Side chains at the interface of a minibinder and a bacterial heavy metal transporter

The starting design is a 70-residue minibinder whose three helices gather around a helical stretch near the C-terminus of its target, a bacterial heavy metal transporter (possibly one domain of it). All structures and outcomes here are computed predictions, not laboratory measurements.

Target sequence: MKIEVENIKCGGCASSIRKGLLQVEGVTDAEVDVEGGAVDIEAPDSAREAVAAKLASMGYPEVGSVSGLRSASAKAKSFASCAVGRMSGE

Starting binder sequence: SRREMENARKEMLKQFKREIADIEPSEEDVAEIEKDVNETIKIYGVKDPVHLRMLNQLKEGMKNIVRAMQ

In silico complex, binder last:
């Protein structure tokens, strides 16, 4: 499945997103398209809601969702995820 | 190195400020940033005191930017 998301910034973000998504039950692989702002996930369709919720909790809400004030905090979370990815040495 | 991490932190804060420039943030966003960054640290299991300090400084910097925009 493919989910377009906001806030992907760099290779560090990609590493953090991949690691976070692999923690979700049913997810066997995840590929982050930094340039396209999207994630390709190898998981059953039944996992879609859990994957989207995990992405939002990491600061990468799906494009087209209502995002107002949550968008500001989601951006902050995405920067934290990116920083963590850089520290782990990708 | 510590200097490279501080430079990265400063760049991230500058980018954060730019990305929220057209959003009207609130005090609720400050509380959510605190909660969400702390949760991120726990999820990824960051334990190195140097890394924890940098992440906490990043957290506080983002909160301060939001407060300044209110």
């Amino acid at each position: 499945m493919k989910i377009e998301v906001e806030n992907i910034k760099c290779g560090g973000c990609a590493s953090s997103i991949r690691k976070g998504l692999l923690q979700v039950e049913g997810v066997t692989d995840a590929e982050v398209d930094v340039e396209g702002g999207a994630v390709d996930i190898e998981a059953p369709d039944s996992a879609r809601e859990a994957v989207a919720a995990k992405l939002a909790s990491m600061g990468y809400p799906e494009v087209g969702s209502v995002s107002g004030l949550r968008s500001a905090s989601a951006k902050a979370k995405s920067f934290a995820s990116c920083a963590v990815g850089r520290m782990s040495g990708e | 190195s510590r200097r490279e991490m501080e430079n990265a932190r400063k760049e991230m804060l500058k980018q954060f400020k730019r990305e929220i420039a057209d959003i009207e943030p609130s005090e609720e966003d400050v509380a959510e940033i605190e909660k969400d960054v702390n949760e991120t640290i726990k999820i990824y299991g960051v334990k190195d005191p140097v890394h924890l300090r940098m992440l906490n400084q990043l957290k506080e910097g983002m909160k301060n930017i939001v407060r300044a925009m209110q």

On the binder's first helix, Met12, Gln15, Phe16 and Glu19 surround target Phe79, and Glu19 forms a salt bridge with target Lys9. The second helix runs along target Ala72, Ala76 and Ala80, bringing binder Tyr44 to target Ser16 and Val84. From the third, His51, Met54 and Leu55 cover target Met87. Each variant is compared with the current lead, initially this design.

It would seem that L55M leaves predicted affinity where it was. In the binder's third helix, Leu55 rests against target Val84 and Met87. The more flexible methionine keeps both and reaches target Ala80, but binder Val46 leaves target Val84, and binder Asp36 loses its salt bridge to target Lys77. These changes may cancel, and leucine stays.

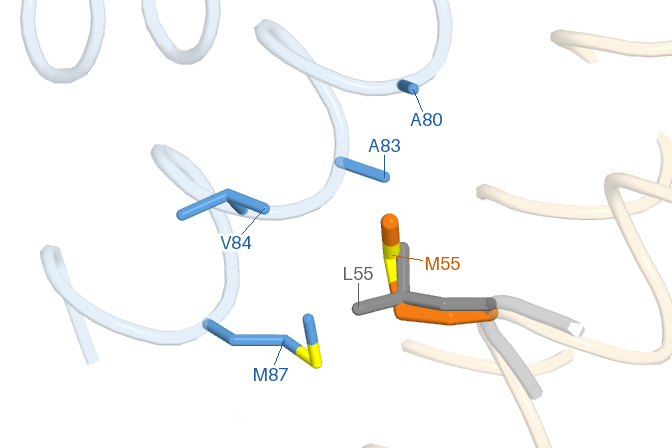
L55M beside target Ala80, Val84 and Met87, with the old side chain gray, the new one orange and target residues blue. Only one of the repeated predictions is pictured each time, with dashes for its possible hydrogen bonds; the text goes by what most predictions agree on, which may be fewer bonds.

Under D29N+E32Q, modelled binding is essentially unaffected. Both replacements turn acids on the second helix into neutral amides. Binder position 29 loosens its contact with target Ala72, while position 32 settles against target Ser73, which it previously only grazed. Removing both charges brings no evident benefit, and the pair is dropped.

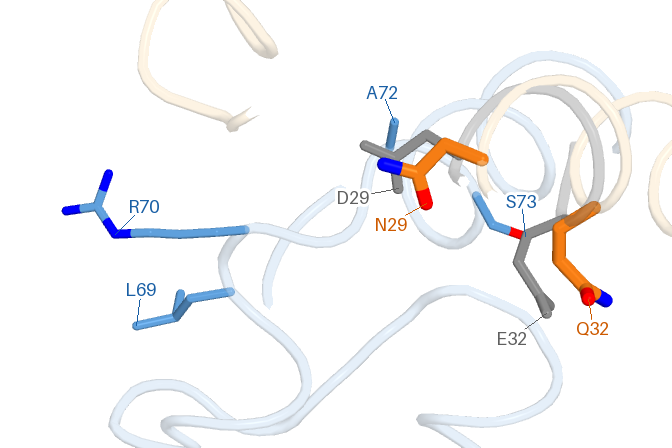
D29N+E32Q with target Leu69, Arg70, Ala72 and Ser73.

For E24L, the computed verdict is neutral. This binder loop position makes no lasting contact with the target as either glutamate or leucine, so the added hydrophobic surface presumably has nothing to bury itself against. Glutamate stays.

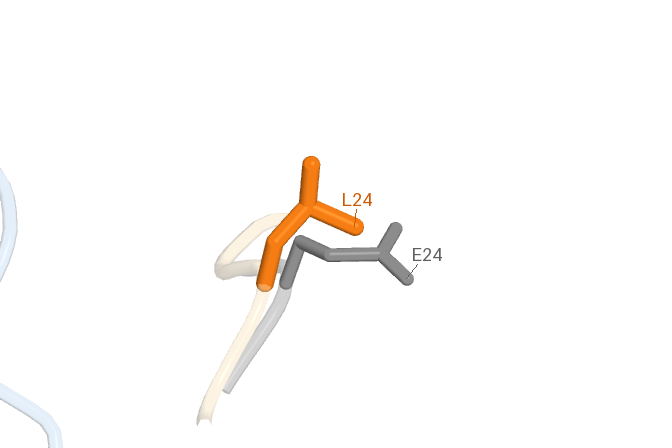
E24L, with no target residue near enough to draw.

The predicted binding verdict for H51F+L58D is that it worsens. In the current lead's third helix, His51 lies against target Met87, and Leu58 skims target Phe79, Ala80 and Ala83. The variant cannot be placed reliably, so its contacts are unknown. Putting a charged aspartate beside that nonpolar patch is plausibly costly, but neither replacement is tested alone. Both are dropped.

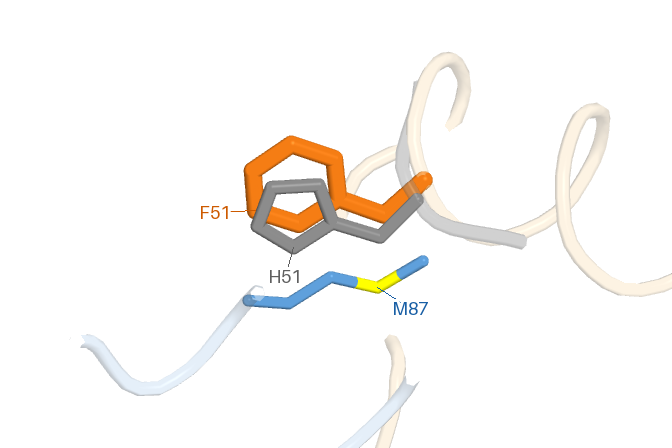
H51F near target Met87, with the variant laid onto the earlier design's pose.

Our model suggests that Q15M does not affect recognition of the target. On the binder's first helix, methionine preserves glutamine's contact with target Phe79 and also touches target Lys9. The extra contact brings no clear advantage, and glutamine remains.

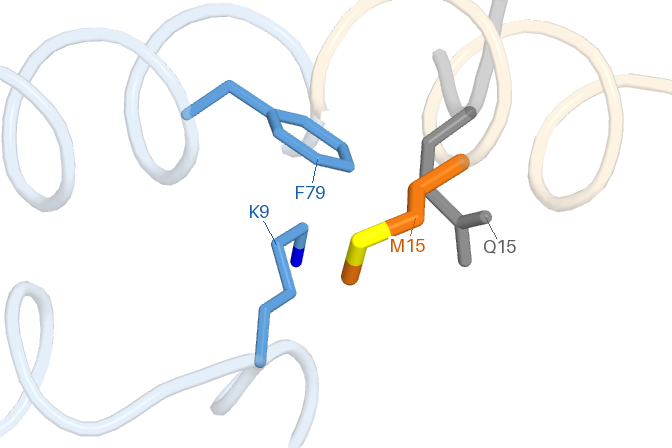
Q15M with target Lys9 and Phe79.

M5Q would seem to leave expected affinity unchanged. Binder Met5, early in the first helix, only brushes target Met87, and the more polar glutamine finds no stable partner. There is probably little to lose here, and the starting design remains the current lead.

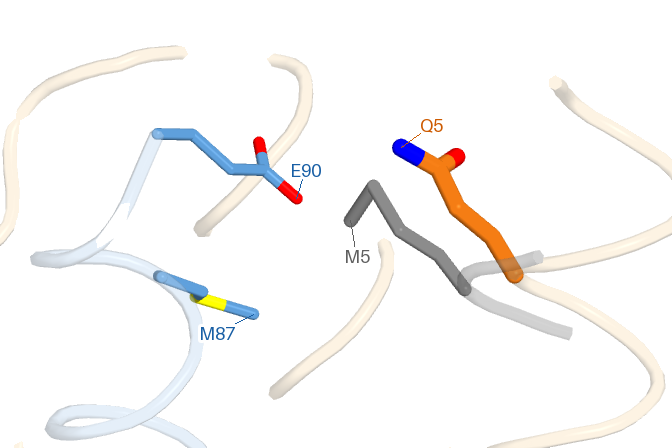
M5Q with target Met87 and Glu90.

Under I23L+Y44F, predicted binding is better. In the binder's loop, Leu23 keeps isoleucine's contact with target Lys75 and adds target Arg70 and Ser71. On the second helix, Phe44 gives up tyrosine's hydrogen bond to the backbone of target Ser16, but still lies against target Ser16 and Val84 and adds Met58 and Ser81. A ring without a hydroxyl may sit more comfortably in this partly nonpolar site.

Contacts shift elsewhere too: binder Asp36, for instance, trades its salt bridge with target Lys77 for a hydrogen bond to target Ser73. The credit cannot be divided between the replacements, and both enter the current lead.

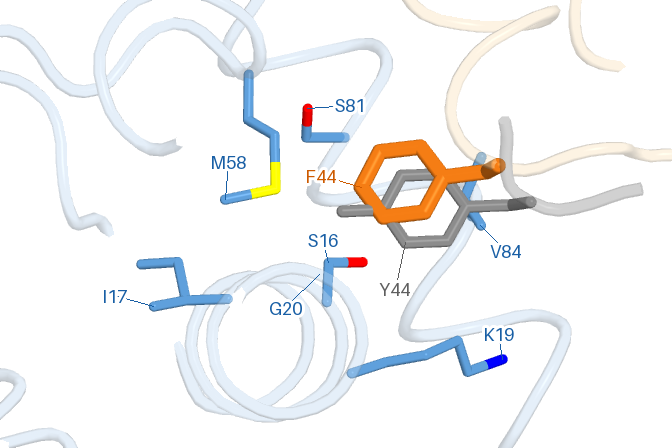
Y44F among target residues including Ser16, Met58, Ser81 and Val84.

With A8D, the computed result is neutral. Ala8 on the binder's first helix hardly reaches target Arg86, whereas aspartate forms a salt bridge with it. Such a pair may only repay the cost of drawing its charges away from water. Alanine is retained.

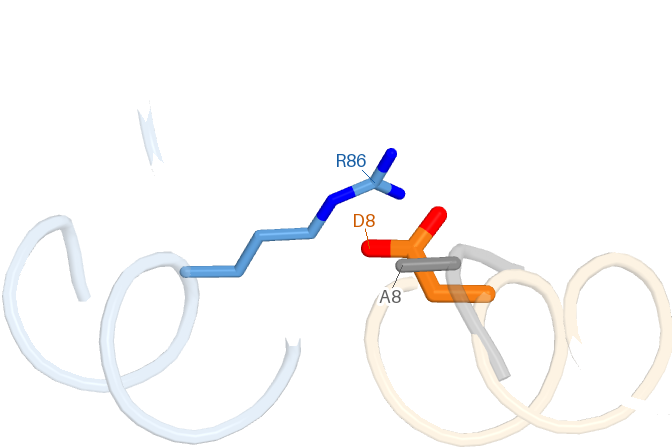
A8D with target Arg86.

With V50I in the binder, predicted binding holds steady. Neither valine nor the slightly larger isoleucine engages the target consistently from this third-helix position, which fits the lack of effect. The replacement is left out.

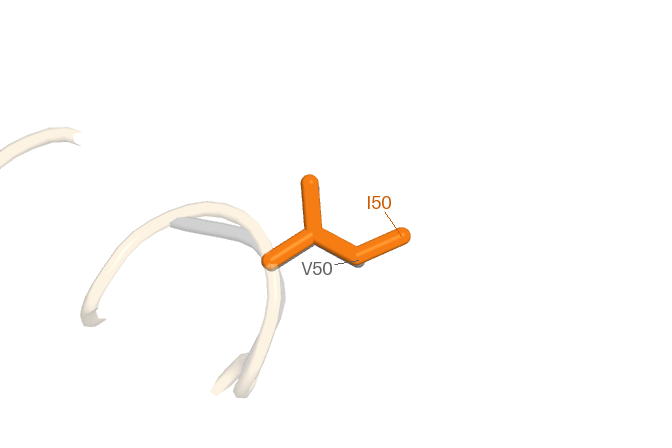
V50I, with no target residue close enough to show.

Our model suggests that Q15D makes little difference to recognition. Aspartate lies against target Phe79, as binder Gln15 does. Since glutamine, methionine and aspartate all make this contact and fare alike, the position appears tolerant of quite different chemistry. Glutamine again stays.

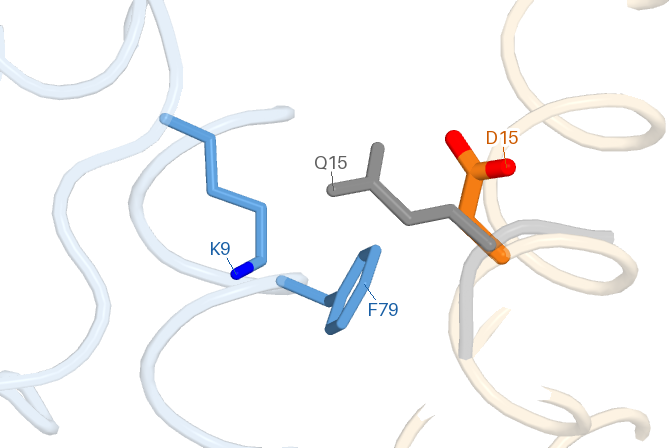
Q15D with target Lys9 and Phe79.

It would seem that I43Q leaves computed affinity about the same. Ile43, on the binder's second helix, rests against target Ser57. Glutamine instead forms hydrogen bonds with target Lys54 and Ser57, including the latter's backbone. The polar bonds appear to be worth about as much as the packing they replace, and isoleucine is kept.

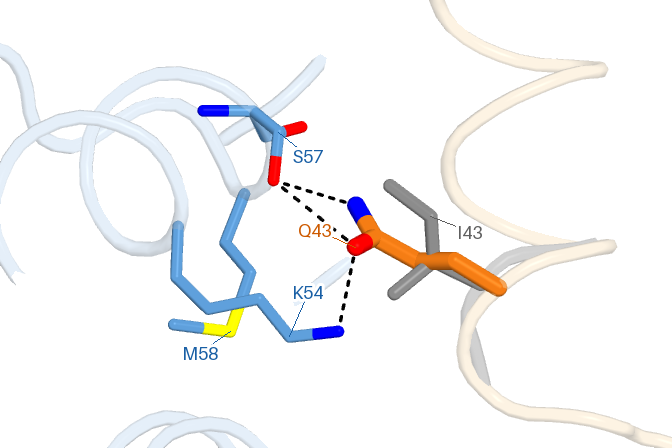
I43Q with target Lys54, Ser57 and Met58.

Under T40V, modelled binding is better. In the current lead, Thr40 on the second helix hydrogen-bonds to the backbone of target Ser57. Valine has nearly the same shape, with a methyl in place of the hydroxyl, and nestles against target Lys77, Ala80 and Ser81. Binder Ile33 and Val37 also regain contact with target Ser73 and Ala80, respectively. A nonpolar side chain probably helps the two helices lie together, and T40V is carried forward.

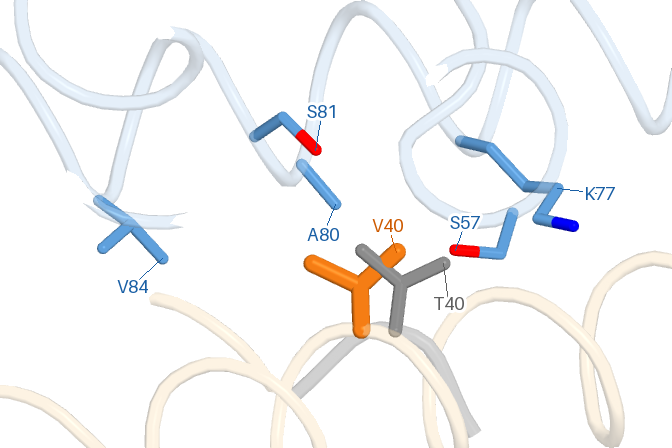
T40V with target Ser57, Lys77, Ala80, Ser81 and Val84.

For F44W, the predicted verdict is a loss. Binder Phe44 sits among target Ser16, Lys19, Met58, Ser81 and Val84. Tryptophan adds target Gly20 but loses target Ser81, which also slips away from binder Val40. The larger ring may be too bulky to let the second helix seat closely, so phenylalanine stays.

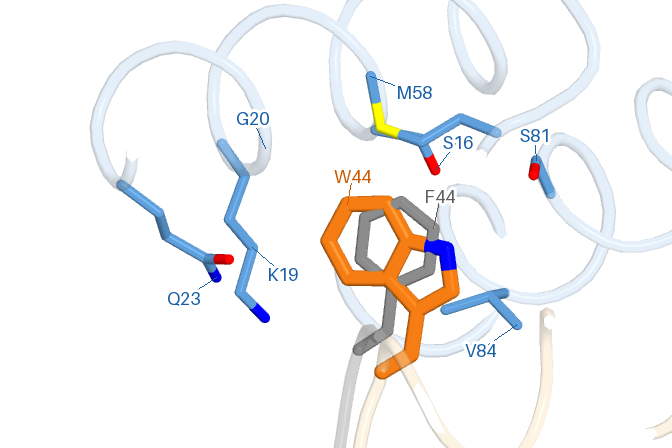
F44W among target residues including Ser16, Gly20, Met58 and Ser81.

The computed binding verdict for I20F is steady. At this first-helix position, both side chains touch target Ala72. Binder Leu23 gains a contact with that alanine, but binder Phe16 loses target Lys75 and Ala76, suggesting that the ring redistributes packing without improving it. The current lead is unchanged.

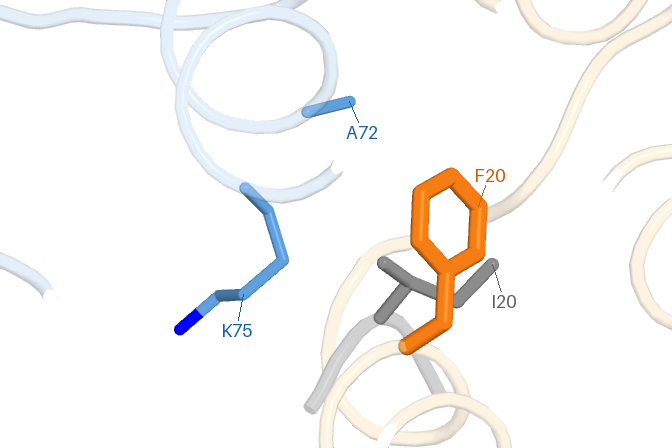
I20F with target Ala72 and Lys75.

Our model suggests that D29L greatly enhances recognition of the target. Asp29, near the start of the binder's second helix, touches target Ala72. Leucine keeps that contact and extends to target Leu69. Binder Glu28 also reaches target Leu69, and binder Leu23 meets target Ala72, although the first helix gives up contacts with target Ala72 and Lys75.

Recall that asparagine at this position, tested alongside E32Q in an earlier lead, brings no benefit. The likely lesson is that covering this hydrophobic patch matters more than simply removing a charge. D29L joins the current lead.

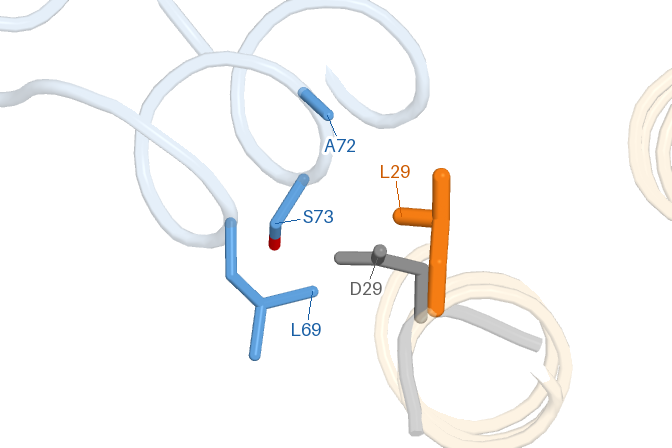
D29L with target Leu69, Ala72 and Ser73.

It would seem that I43H leaves predicted affinity lower. Binder Ile43 now rests against target Ser57 while its backbone hydrogen-bonds to target Gln23. Histidine loses both interactions, instead bonding to target Lys54 and touching target Met58. Polarity alone is an unlikely cause, because glutamine is tolerated here in an earlier lead. Glutamine keeps hold of target Ser57, however, and the rigid ring may fit less well. Isoleucine stays.

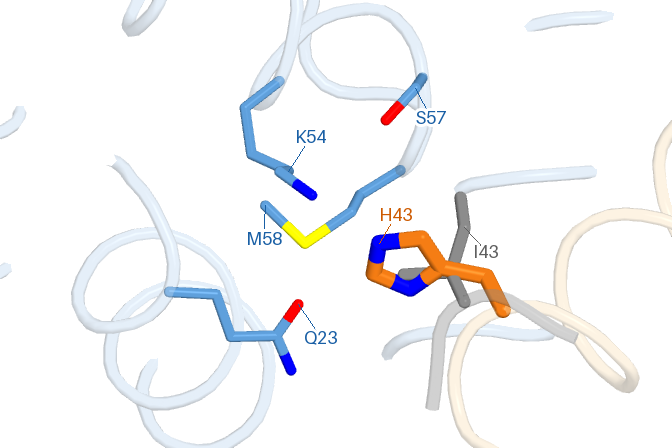
I43H with target Gln23, Lys54, Ser57 and Met58.

Under E28I, expected binding is unaffected. On the binder's second helix, glutamate and isoleucine both touch target Leu69, so the nonpolar replacement finds no new partner. A salt bridge appears between binder Glu11 and target Arg86 without changing the outcome, and glutamate is retained at position 28.

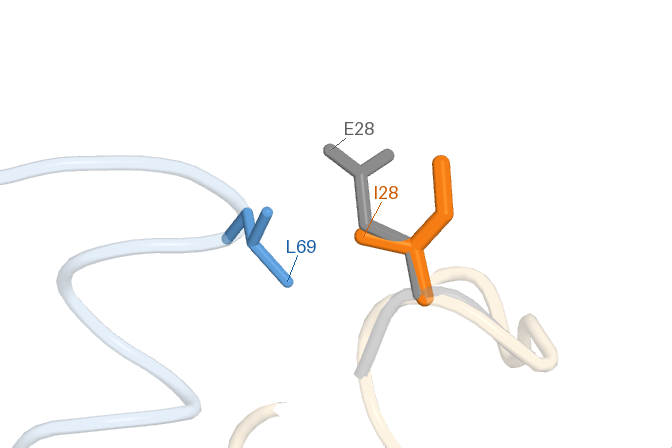
E28I with target Leu69.

For E28M, the computed verdict is neutral. Methionine also touches target Leu69, while binder Leu23 gains target Lys75 and binder Leu58 loses target Phe79. Glutamate's own methylene groups may already supply the packing this position can offer, and the replacement is not adopted.

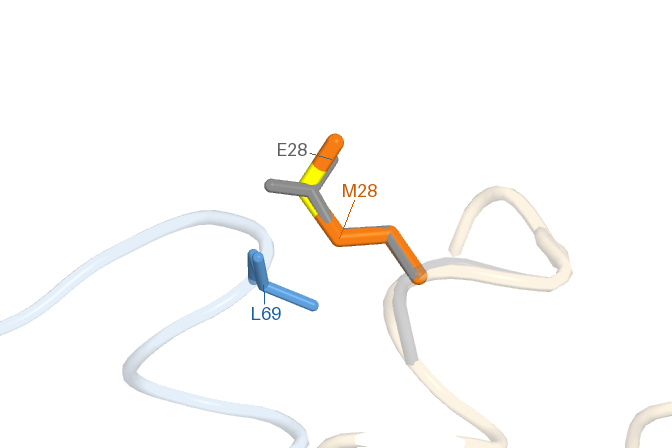
E28M with target Leu69.

The best design overall carries I23L+D29L+T40V+Y44F. It is predicted to bind far better than the starting design, and its interface is modelled with confidence.

Final binder sequence: SRREMENARKEMLKQFKREIADLEPSEELVAEIEKDVNEVIKIFGVKDPVHLRMLNQLKEGMKNIVRAMQ

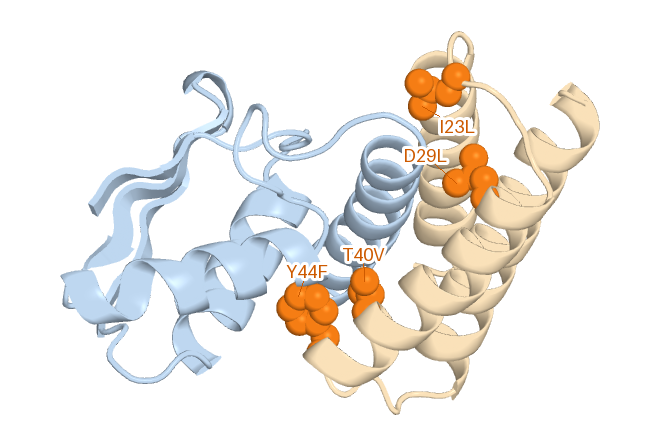
The whole final complex, with the target pale blue, the binder pale orange and the side chains changed by I23L+D29L+T40V+Y44F as orange spheres.

The predictions favor a binder that lays well-fitted nonpolar side chains along the target helix from Leu69 to Met87. The clearest preferences are leucine at binder position 29, against target Leu69 and Ala72, and valine at position 40, against target Lys77, Ala80 and Ser81. Phenylalanine at binder position 44, between target Ser16, Met58 and Val84, is favored together with leucine at position 23. Around these, binder Met12 and Phe16 hold target Phe79, and binder His51, Met54 and Leu55 cover target Met87. Binder Glu19 and Glu39 pair with target Lys9 and Lys77, though the value of those bridges is untested.

The predictions disfavor tryptophan at binder position 44, histidine at 43, where isoleucine or glutamine serves, and the combination H51F+L58D, which may force a charge against nonpolar surface. They are largely indifferent to the replacements tried at binder positions 5, 8, 15, 20, 24, 28, 50 and 55. An added salt bridge or a greasier side chain is therefore no guarantee of better predicted binding: this target appears to reward hydrophobic groups where their size and position match its surface.